# Antitoxin from Bifidobacterium: a minibinder followed edit by edit

The target is an antitoxin from Bifidobacterium, and the binder is a 66-residue minibinder. Every structure and every outcome below was computed from predicted interfaces; none has been measured in a laboratory.

Target sequence: MSGTIHADRRYRDETNLLRLVEHLEHAFADASQVDSADALESDRRLFNSVAMEMLQAQESARRLSDEFLSSAPALPWKELRGLRNIIVHQYDEIESHALYESATANVKSLLEQLRPYVATIEDE

Starting binder: SEEIEYLYRLAERLLERAQRYQEQAKNGSGIAAVAAAIIAFFLLQYAALILNRIERLEEEERRRRQ

In silico complex, binder last:
């Protein structure tokens, strides 16, 4: 464990939240370089970048503490993690239309919802 | 098939939960609204993956009938 500074749970949650935001911003920026899902599919390097950023965003969200997540109504995180494992193991391909919509419209909506809180962390 | 029906019901439950969390995020403030927004976002992501899985299973069933 860190010996000189106690990592408090809030600091770790804030760090993972900022990482989540960074990955979502990168996914949005990359996906926004094209104007359609078909165009994204045609650019394998860009497609792979968007997919990786979205997966890294999920990983950052997974690292958020139970206490952070319980501030909203309870969600069965064990079942949600189990669902991810089932889909990943049975799925080895990401569909370009789903990825494009997720990385553009859905990411934009989430980033707008997160912005006021993220601003308070960055002003610290 | 039973797997497809199970997956549809699972996706439906995830979408309904995501909608409730989206409303909590919209109507709330502070850390609770942020948590709700994140939960809703990933529930939508999982539902989309399930729907893609269903589409593949339906295509496989159609090919088996030909």
């Amino acid at each position: 464990m860190s010996g000189t500074i106690h990592a408090d749970r809030r600091y770790r949650d804030e760090t993972n939240l900022l990482r989540l935001v960074e990955h979502l911003e990168h996914a949005f920026a990359d996906a926004s370089q094209v104007d359609s899902a078909d165009a994204l599919e045609s650019d394998r390097r860009l497609f792979n970048s968007v997919a990786m950023e979205m997966l890294q965003a999920q990983e950052s969200a997974r690292r958020l503490s139970d206490e952070f997540l319980s501030s909203a109504p309870a969600l069965p995180w064990k079942e949600l993690r189990g669902l991810r494992n089932i889909i990943v193991h049975q799925y080895d391909e990401i569909e370009s239309h789903a990825l494009y919509e997720s990385a553009t419209a859905n990411v934009k909506s989430l980033l707008e919802q997160l912005r006021p809180y993220v601003a308070t962390i960055e002003d610290e | 098939s039973e797997e497809i029906e199970y997956l549809y019901r699972l996706a439906e439950r995830l979408l309904e939960r995501a909608q409730r969390y989206q409303e909590q995020a919209k109507n709330g403030s502070g850390i609770a609204a942020v948590a709700a927004a994140i939960i809703a976002f990933f529930l939508l992501q999982y539902a989309a993956l399930i729907l893609n899985r269903i589409e593949r299973l339906e295509e496989e069933e159609r090919r088996r009938r030909q």

## The middle of helix 2, and Leu10 on helix 1

The first variant carried I39A + L49I, both on the binder's helix 2. Ile39 had rested against the target's Leu75, and Leu49 against the target's Ile87 and Tyr91. The prediction put this variant level with the starting design, which therefore remained the running best. Ala39 still reached Leu75, while Ile49 kept Ile87 but lost Tyr91. Both positions stayed hydrophobic, which may be why so little changed.

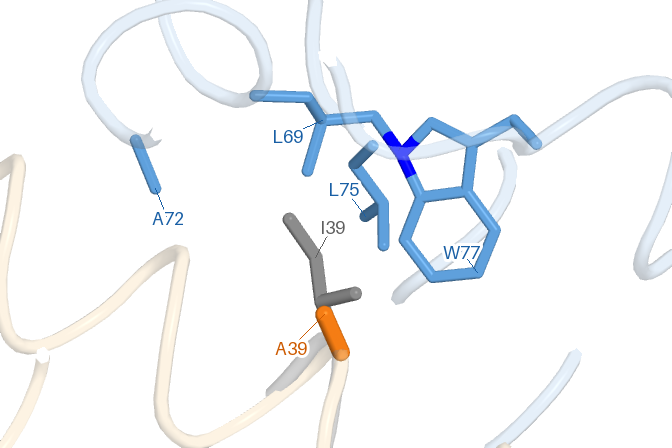
I39A near the target's Leu69, Ala72, Leu75 and Trp77, with the old side chain in gray, the new one in orange and the target's residues in blue. In every panel, a dashed line is a polar contact in that particular model; the text goes by what most predictions agree on, which may be fewer bonds.

Next came A37H + F41L + L43M, again on helix 2. Phe41 had been the most connected of the three, surrounded by the target's Leu24, Met54, Asn106, Val107 and Leu110. Ala37 had touched the target's Gln113, and Leu43 its Leu75. Predicted affinity decreased, and the starting design was kept. The model could not place this variant reliably, so its new contacts are unknown. Leucine is smaller than phenylalanine and lacks its aromatic ring, a plausible contribution to the loss, though three mutations were made together.

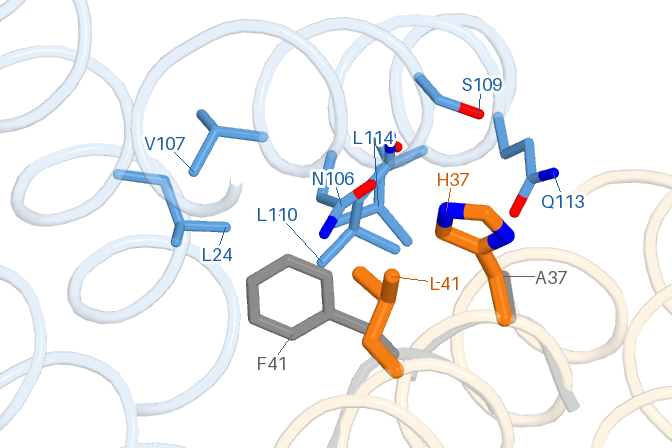
F41L and A37H, laid onto the earlier design's pose, near the target's Leu24, Asn106, Val107, Ser109, Leu110, Gln113 and Leu114.

L10A + R53N tested one residue on each helix. Leu10, on helix 1, had sat against the target's Leu83, and Arg53, on helix 2, had only grazed the target's Gln90. This variant was expected to bind about as well as the running best, which did not change. Ala10 lost its steady contact with the target, and Asn53 grazed Gln90 much as arginine had. Neither original side chain seems to have contributed much in this setting.

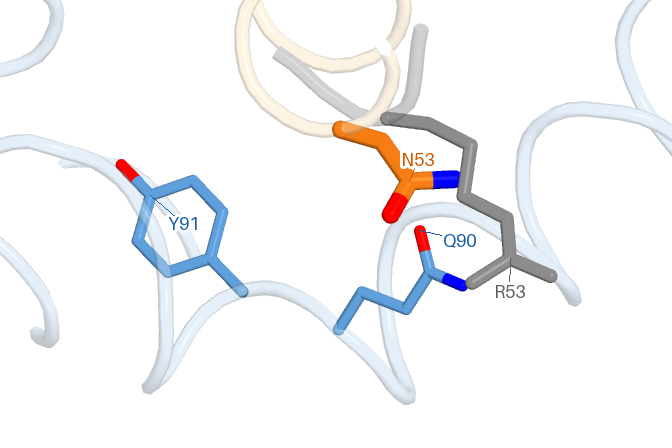
R53N near the target's Gln90 and Tyr91.

F41S + Q45L returned to Phe41 and its hydrophobic surroundings. Gln45, one helical turn along, had hydrogen-bonded to the target's Ser102. The variant came out behind in the prediction and was not carried forward. Its pose was too uncertain to show what the new residues touched. Serine is small and polar, so it probably suited the target's Leu24, Val107 and Leu110 poorly; the share owed to Q45L cannot be separated.

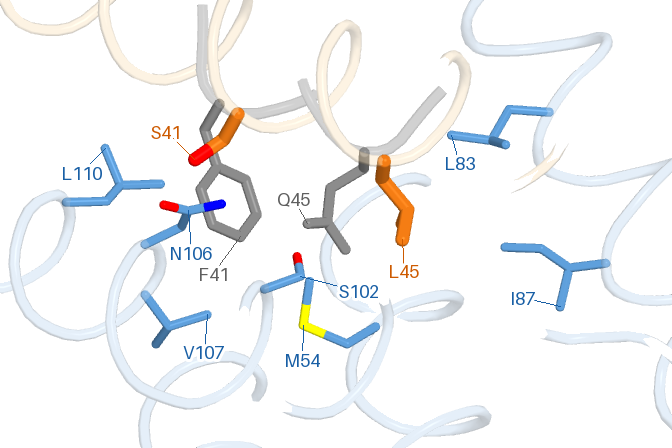
F41S and Q45L near the target's Met54, Leu83, Ile87, Ser102, Asn106, Val107 and Leu110.

## Residues 21, 31 and 49

Y21F + I31E + L49Q touched three separate places. Tyr21, on helix 1, had leaned on the target's Ala72, Pro73 and Leu75, and its side chain had hydrogen-bonded to the backbone of Pro73 and Ala74. Ile31 had met the target's Phe68 and Tyr117, and Leu49 its Ile87 and Tyr91. Predicted affinity increased, and this variant became the running best. Phe21 kept only Ala72, Glu31 held both of its partners, and Gln49 lightly brushed the target's Gln90 and Tyr91. On paper that is a loss of contacts, so the contacts do not explain the gain, nor can it be assigned to one mutation.

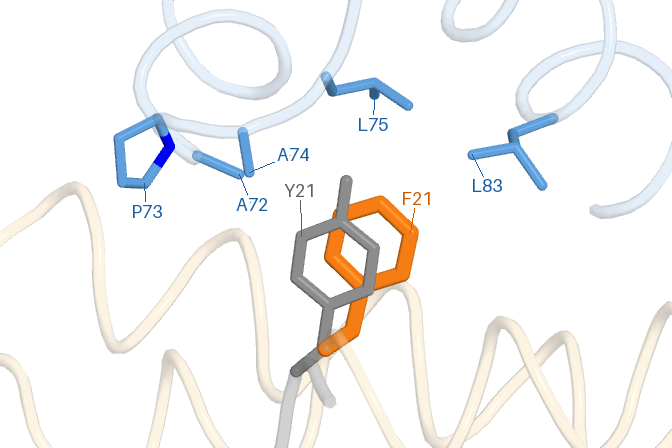
Y21F near the target's Ala72, Pro73, Ala74, Leu75 and Leu83.

## Positions 45 and 46, and their neighbors

Q45F + Y46F changed two adjacent residues on helix 2. In the running best, Gln45 had little more than a passing touch on the target's Ser102, and Tyr46 had no lasting contact with the target. The variant was expected to be a much stronger binder, and it became the new running best. Phe45 now lay against the target's Met54 and Ser102, and Phe46 against its Gln58, Leu80, Leu83, Arg84 and Ile87. The side chain of Gln49 also gained a hydrogen bond to the backbone of the target's Glu95. Two nonpolar aromatic rings probably suited this largely hydrophobic surface, although the pair was not tested separately.

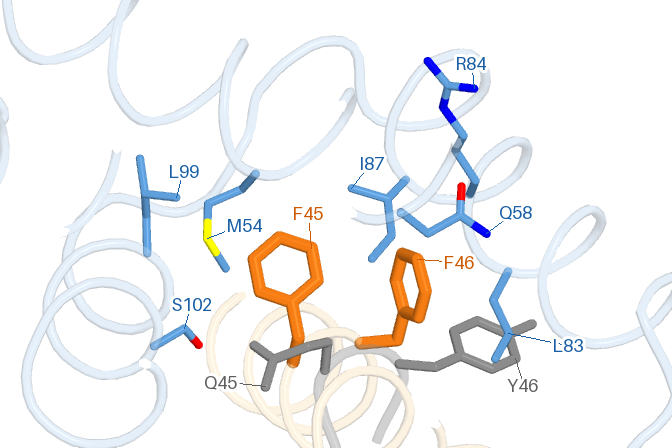
Y46F and Q45F near the target's Met54, Gln58, Leu83, Arg84, Ile87, Leu99 and Ser102.

A35L + I38Y + L43M followed on the same helix. Ala35 had fitted against the target's Phe68 and Leu69, Ile38 against its Leu20 and Leu114, and Leu43 against its Leu75. Predicted affinity decreased sharply, and the running best stood. No dependable pose emerged, so the new contacts cannot be described. Larger side chains at 35 and 38 may have lacked room, but the combination hides which one mattered.

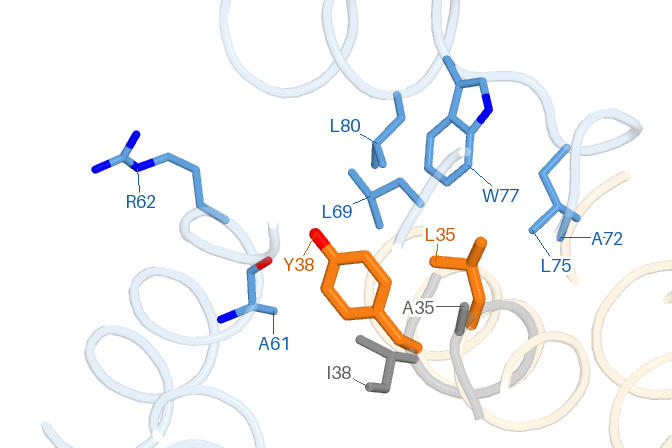
I38Y and A35L near the target's Ala61, Arg62, Leu69, Ala72, Leu75, Trp77 and Leu80.

R17A + F46H + A48R combined helix 1 with helix 2. Arg17 had formed a salt bridge with the target's Glu79 and rested on its Leu75. Phe46 had its five partners from Gln58 to Ile87, and Ala48 touched the target's Ala98. The variant fell far behind in the prediction and was dropped. Its placement was unreliable. Histidine is more polar than phenylalanine, a likely handicap beside Leu80, Leu83 and Ile87, but the lost charge at 17 and the added one at 48 may also have counted.

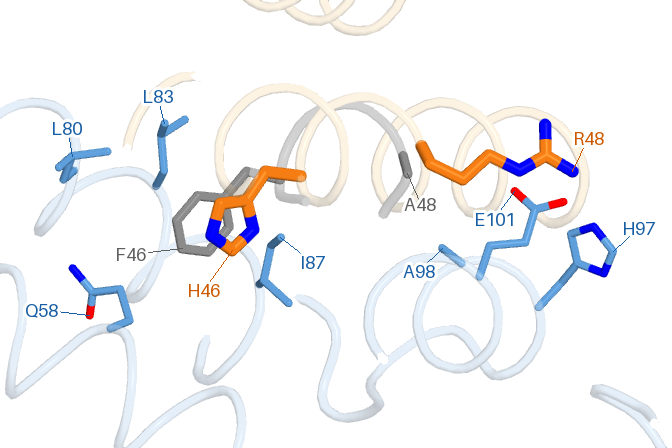
F46H and A48R, laid onto the earlier design's pose, near the target's Gln58, Leu80, Leu83, Ile87, His97, Ala98 and Glu101.

I38F + I39L kept both positions hydrophobic. Ile38 had contacted the target's Leu20 and Leu114, and Ile39 now contacted its Leu69. Even so, this was expected to be a far weaker binder, and the running best was unchanged. Again the model gave no trustworthy pose. Phenylalanine is bulkier than isoleucine, so a size limit at 38 is a reasonable inference, with I39L as a possible accomplice.

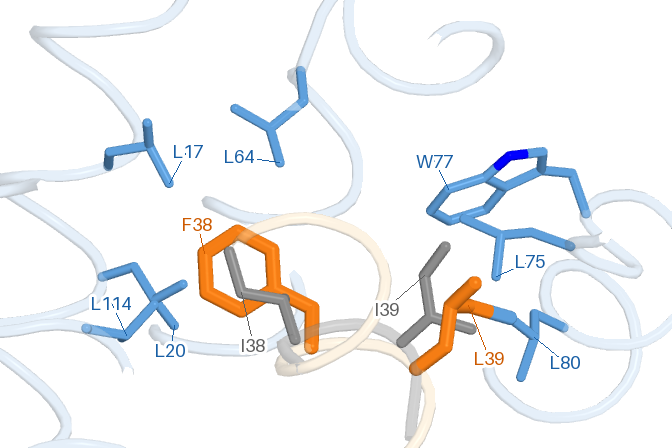
I38F and I39L near the target's Leu17, Leu20, Leu64, Leu75, Trp77, Leu80 and Leu114.

R17E + F46D placed negative charges at two positions already described: Arg17, paired with the target's Glu79, and Phe46, set among Leu80, Leu83 and Ile87. Predicted affinity dropped by a large margin, leaving the running best in place. The whole pose shifted. Glu17 only skimmed the target's Leu75, and Asp46 had faint contact with its Gln58, Arg84 and Ile87. A charged residue likely fitted the hydrophobic patch badly, and Glu17 would face a like charge in Glu79.

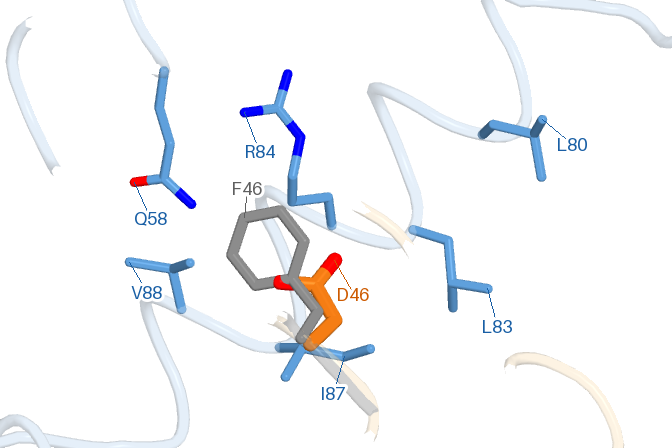
F46D near the target's Gln58, Leu80, Leu83, Arg84, Ile87 and Val88.

## Residues 17, 21, 31 and 56

F21W + R56E addressed opposite ends of the contact list. Phe21 had lain on the target's Ala72, and Arg56, on helix 2, had formed a salt bridge with its Glu95. The variant came out behind in the prediction, so it was set aside. Trp21 gained the target's Pro73 while keeping Ala72, yet Glu56 now sat near Glu95. Repulsion between those like charges may account for some of the loss.

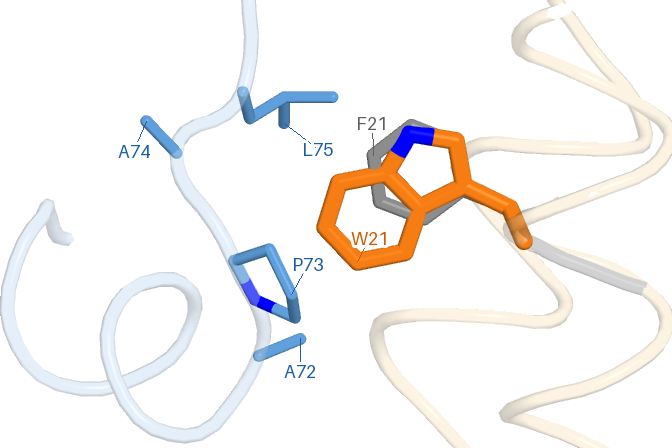
F21W near the target's Ala72, Pro73, Ala74 and Leu75.

R17A + E31I removed a charge from each helix. Arg17 had its salt bridge with the target's Glu79, and Glu31 touched the target's Phe68 and Tyr117, with a hydrogen bond to Tyr117. This was expected to be a weaker binder, and the running best held. Ala17 had no stable contact, whereas Ile31 still met Phe68 and Tyr117 but could not form the hydrogen bond through its side chain. Losing these polar interactions plausibly hurt, in proportions the pair cannot reveal.

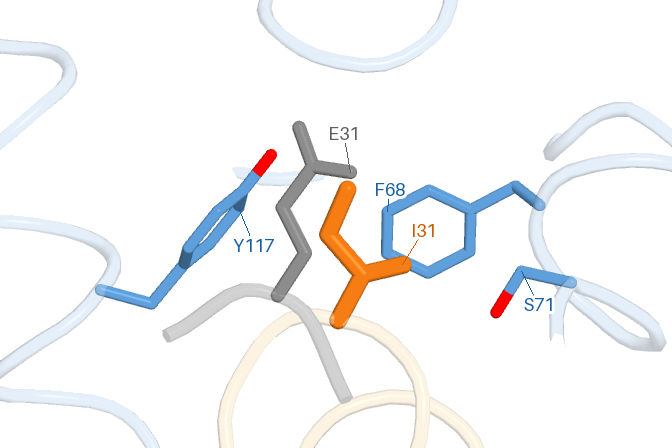
E31I near the target's Phe68, Ser71 and Tyr117.

E31A + A32M + R56Y revisited Glu31 and Arg56, along with Ala32, which had touched the target's Ser71. Predicted affinity decreased, and the variant was not adopted. Ala31 remained near Phe68 and Tyr117 without the hydrogen bond, Met32 stayed on Ser71, and Tyr56 made no lasting contact. The loss of the salt bridge between Arg56 and the target's Glu95 is one likely factor among three changes.

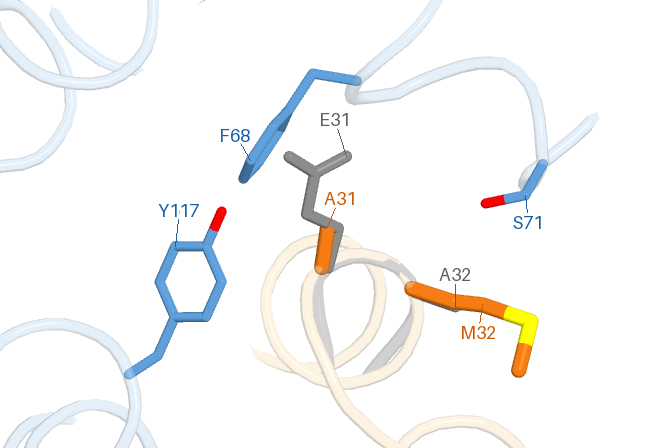
E31A and A32M near the target's Phe68, Ser71 and Tyr117.

## Phe42, Arg53 and the face of helix 1

F42Y + R53F acted on helix 2. Phe42 had nestled among the target's Leu20, Ala57, Gln58 and Ala61. Arg53 had leaned on the target's Tyr91 and Glu95, with its side chain hydrogen-bonded to the backbone of Glu93. The prediction ranked the variant lower, and the running best carried on. Tyr42's side chain gained hydrogen bonds to the backbone of the target's Met54 and Gln58, but its contacts with Leu20, Ala57 and Ala61 were gone. Phe53 kept only Tyr91, and Arg56 lost its salt bridge. The new hydrogen bonds apparently did not repay these combined losses.

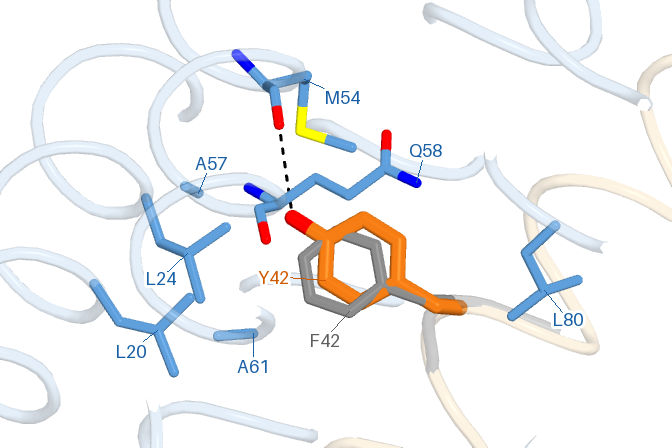
F42Y near the target's Leu20, Leu24, Met54, Ala57, Gln58, Ala61 and Leu80.

L7R + L10I changed two helix 1 residues. Leu7 had barely met the target's Tyr91, and Leu10 had rested on its Leu83. Predicted affinity was essentially unchanged, so the running best was retained. Neither Arg7 nor Ile10 held a steady contact with the target. As with L10A, losing the Leu83 contact cost little, suggesting that this edge was not critical.

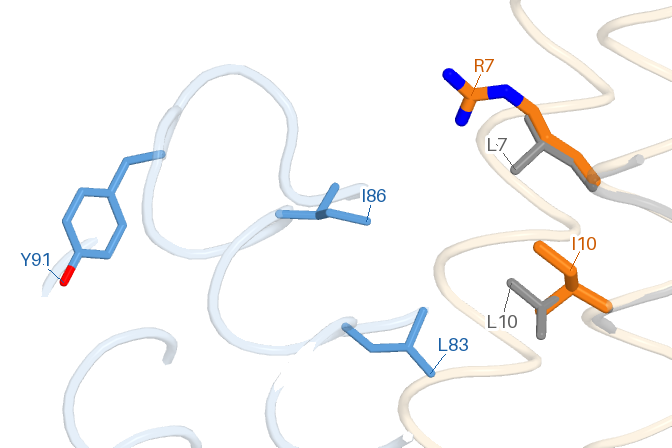
L10I and L7R near the target's Leu83, Ile86 and Tyr91.

E3I + R17K also lay on helix 1. Glu3 had a glancing contact with the target's Tyr91, while Arg17 bridged to its Glu79 and touched its Leu75. The variant tied with the running best in the prediction and did not replace it. Ile3 made no durable contact. Lys17 gave up Leu75 but preserved the salt bridge, and that shared positive charge may explain why the exchange was tolerated.

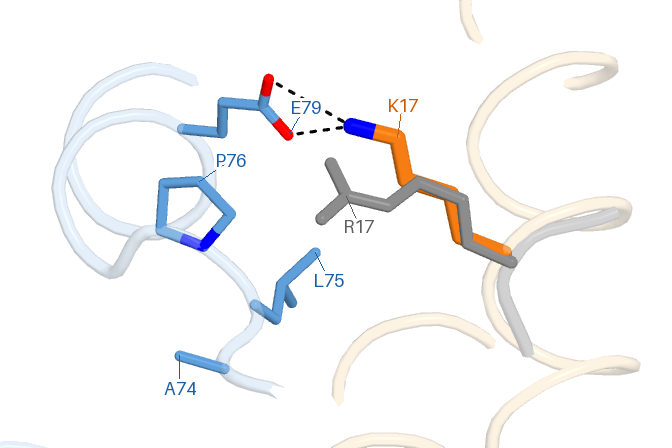
R17K near the target's Ala74, Leu75, Pro76 and Glu79.

## From Gln24 to Asn52

A32R + V34P struck the early part of helix 2. Ala32 had touched the target's Ser71, and Val34 had met its Leu17, Phe68, Leu114 and Tyr117. The variant was expected to bind far more weakly, and the running best remained. No clear pose was available. Proline tends to disrupt a helix, which is a likely cause here, though A32R was present too.

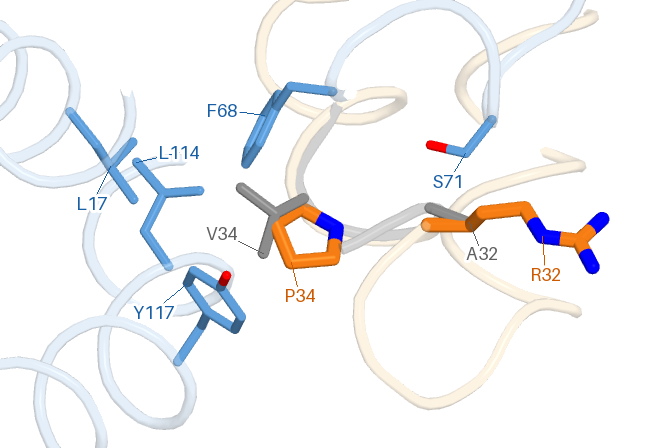
V34P and A32R, laid onto the earlier design's pose, near the target's Leu17, Phe68, Ser71, Leu114 and Tyr117.

Q24W + I39Y + Q49R brought in three larger side chains. Gln24, on helix 1, had touched the target's Pro73, and Ile39 its Leu69. Gln49 had contacted the target's Ile87, Ile94 and Glu95, with its side chain hydrogen-bonded to the backbone of Glu95. Predicted affinity decreased, and the running best was kept. Trp24 had only weak contact with the target's Ala72 and Ala74. Tyr39 added Leu80, while Arg49 exchanged its earlier contacts for a hydrogen bond to the backbone of Tyr91. Phe21 also lost Ala72, and Phe46 lost Leu83. The bulk may have disturbed neighboring contacts, but no single mutation can be blamed.

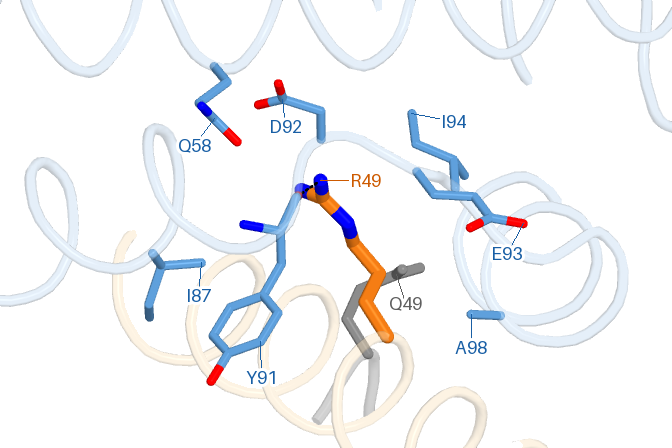
Q49R near the target's Gln58, Ile87, Tyr91, Asp92, Glu93, Ile94 and Ala98.

A48L + N52S fell one turn apart on helix 2. Ala48 had touched the target's Ala98, and Asn52 its Glu95. The variant came out ahead in the prediction and became the running best. Leu48 kept Ala98 and added the target's Glu101, while Ser52 stayed against Glu95. The longer hydrophobic side chain probably helped by covering more of the surface, though N52S may have contributed.

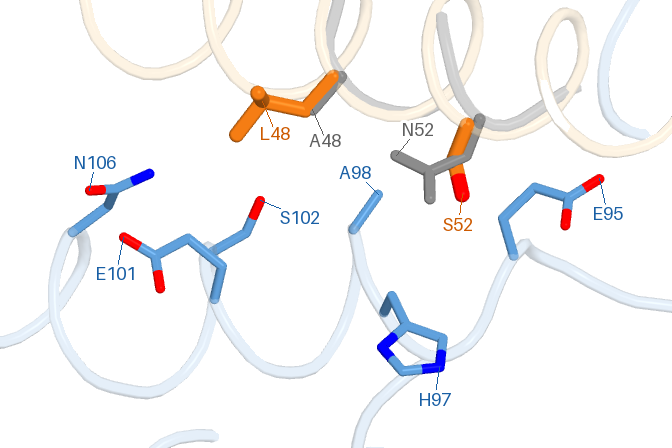
A48L and N52S near the target's Glu95, His97, Ala98, Glu101, Ser102 and Asn106.

The overall best was this last variant, with Y21F + I31E + Q45F + Y46F + A48L + L49Q + N52S relative to the start. It was predicted to bind far more strongly than the starting design.

Final binder: SEEIEYLYRLAERLLERAQRFQEQAKNGSGEAAVAAAIIAFFLLFFALQILSRIERLEEEERRRRQ

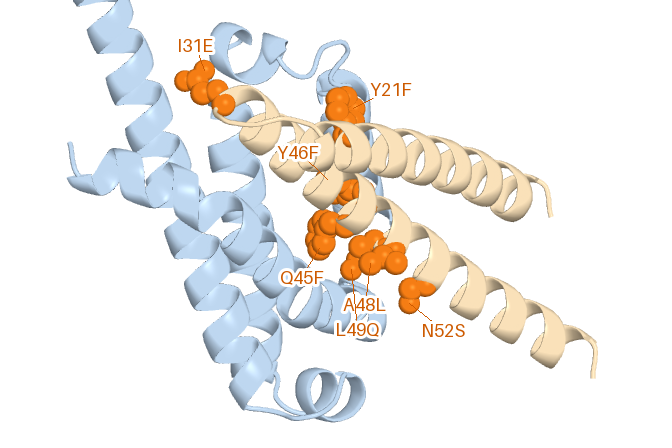
The whole final complex, with the target in pale blue, the binder in pale orange and the side chains that differ from the start as orange spheres.

## What this target wants from a binder

The predictions favor a helix 2 with a continuous hydrophobic face. Phenylalanines at 41, 42, 45 and 46 carry much of it, covering the target's surface from Leu20 and Leu24 through Met54 to Leu83, Leu110 and Ile87. Position 46 has the broadest evidence: phenylalanine appeared in the largest gain, while histidine and aspartate appeared in large losses. At 41, leucine and serine both accompanied declines, and at 42 so did tyrosine.

Size matters as well. The predictions favor keeping isoleucine at 38, where tyrosine and phenylalanine each came with large losses, and alanine at 35, although neighbors changed in those trials. Leucine at 48 looks useful beside the target's Ala98, whereas arginine there appeared in a much weaker variant. Proline inside helix 2 is best avoided.

Around this face, charge should complement the target. A positive residue at 17 suits the target's Glu79, with lysine apparently as acceptable as arginine, and arginine at 56 suits its Glu95. Glutamate at 31 can hydrogen-bond to the target's Tyr117, and glutamine at 49 can reach the backbone of Glu95; both are favored, but neither was tested alone. Phenylalanine at 21 is preferred over the tyrosine and tryptophan tried there, with the same caution.

Leu10 appears more forgiving, since alanine and isoleucine both left the prediction about level. Effort is better spent on preserving the helix 2 face and its matching charges than on adding bulk or hydrogen bonds that displace existing contacts.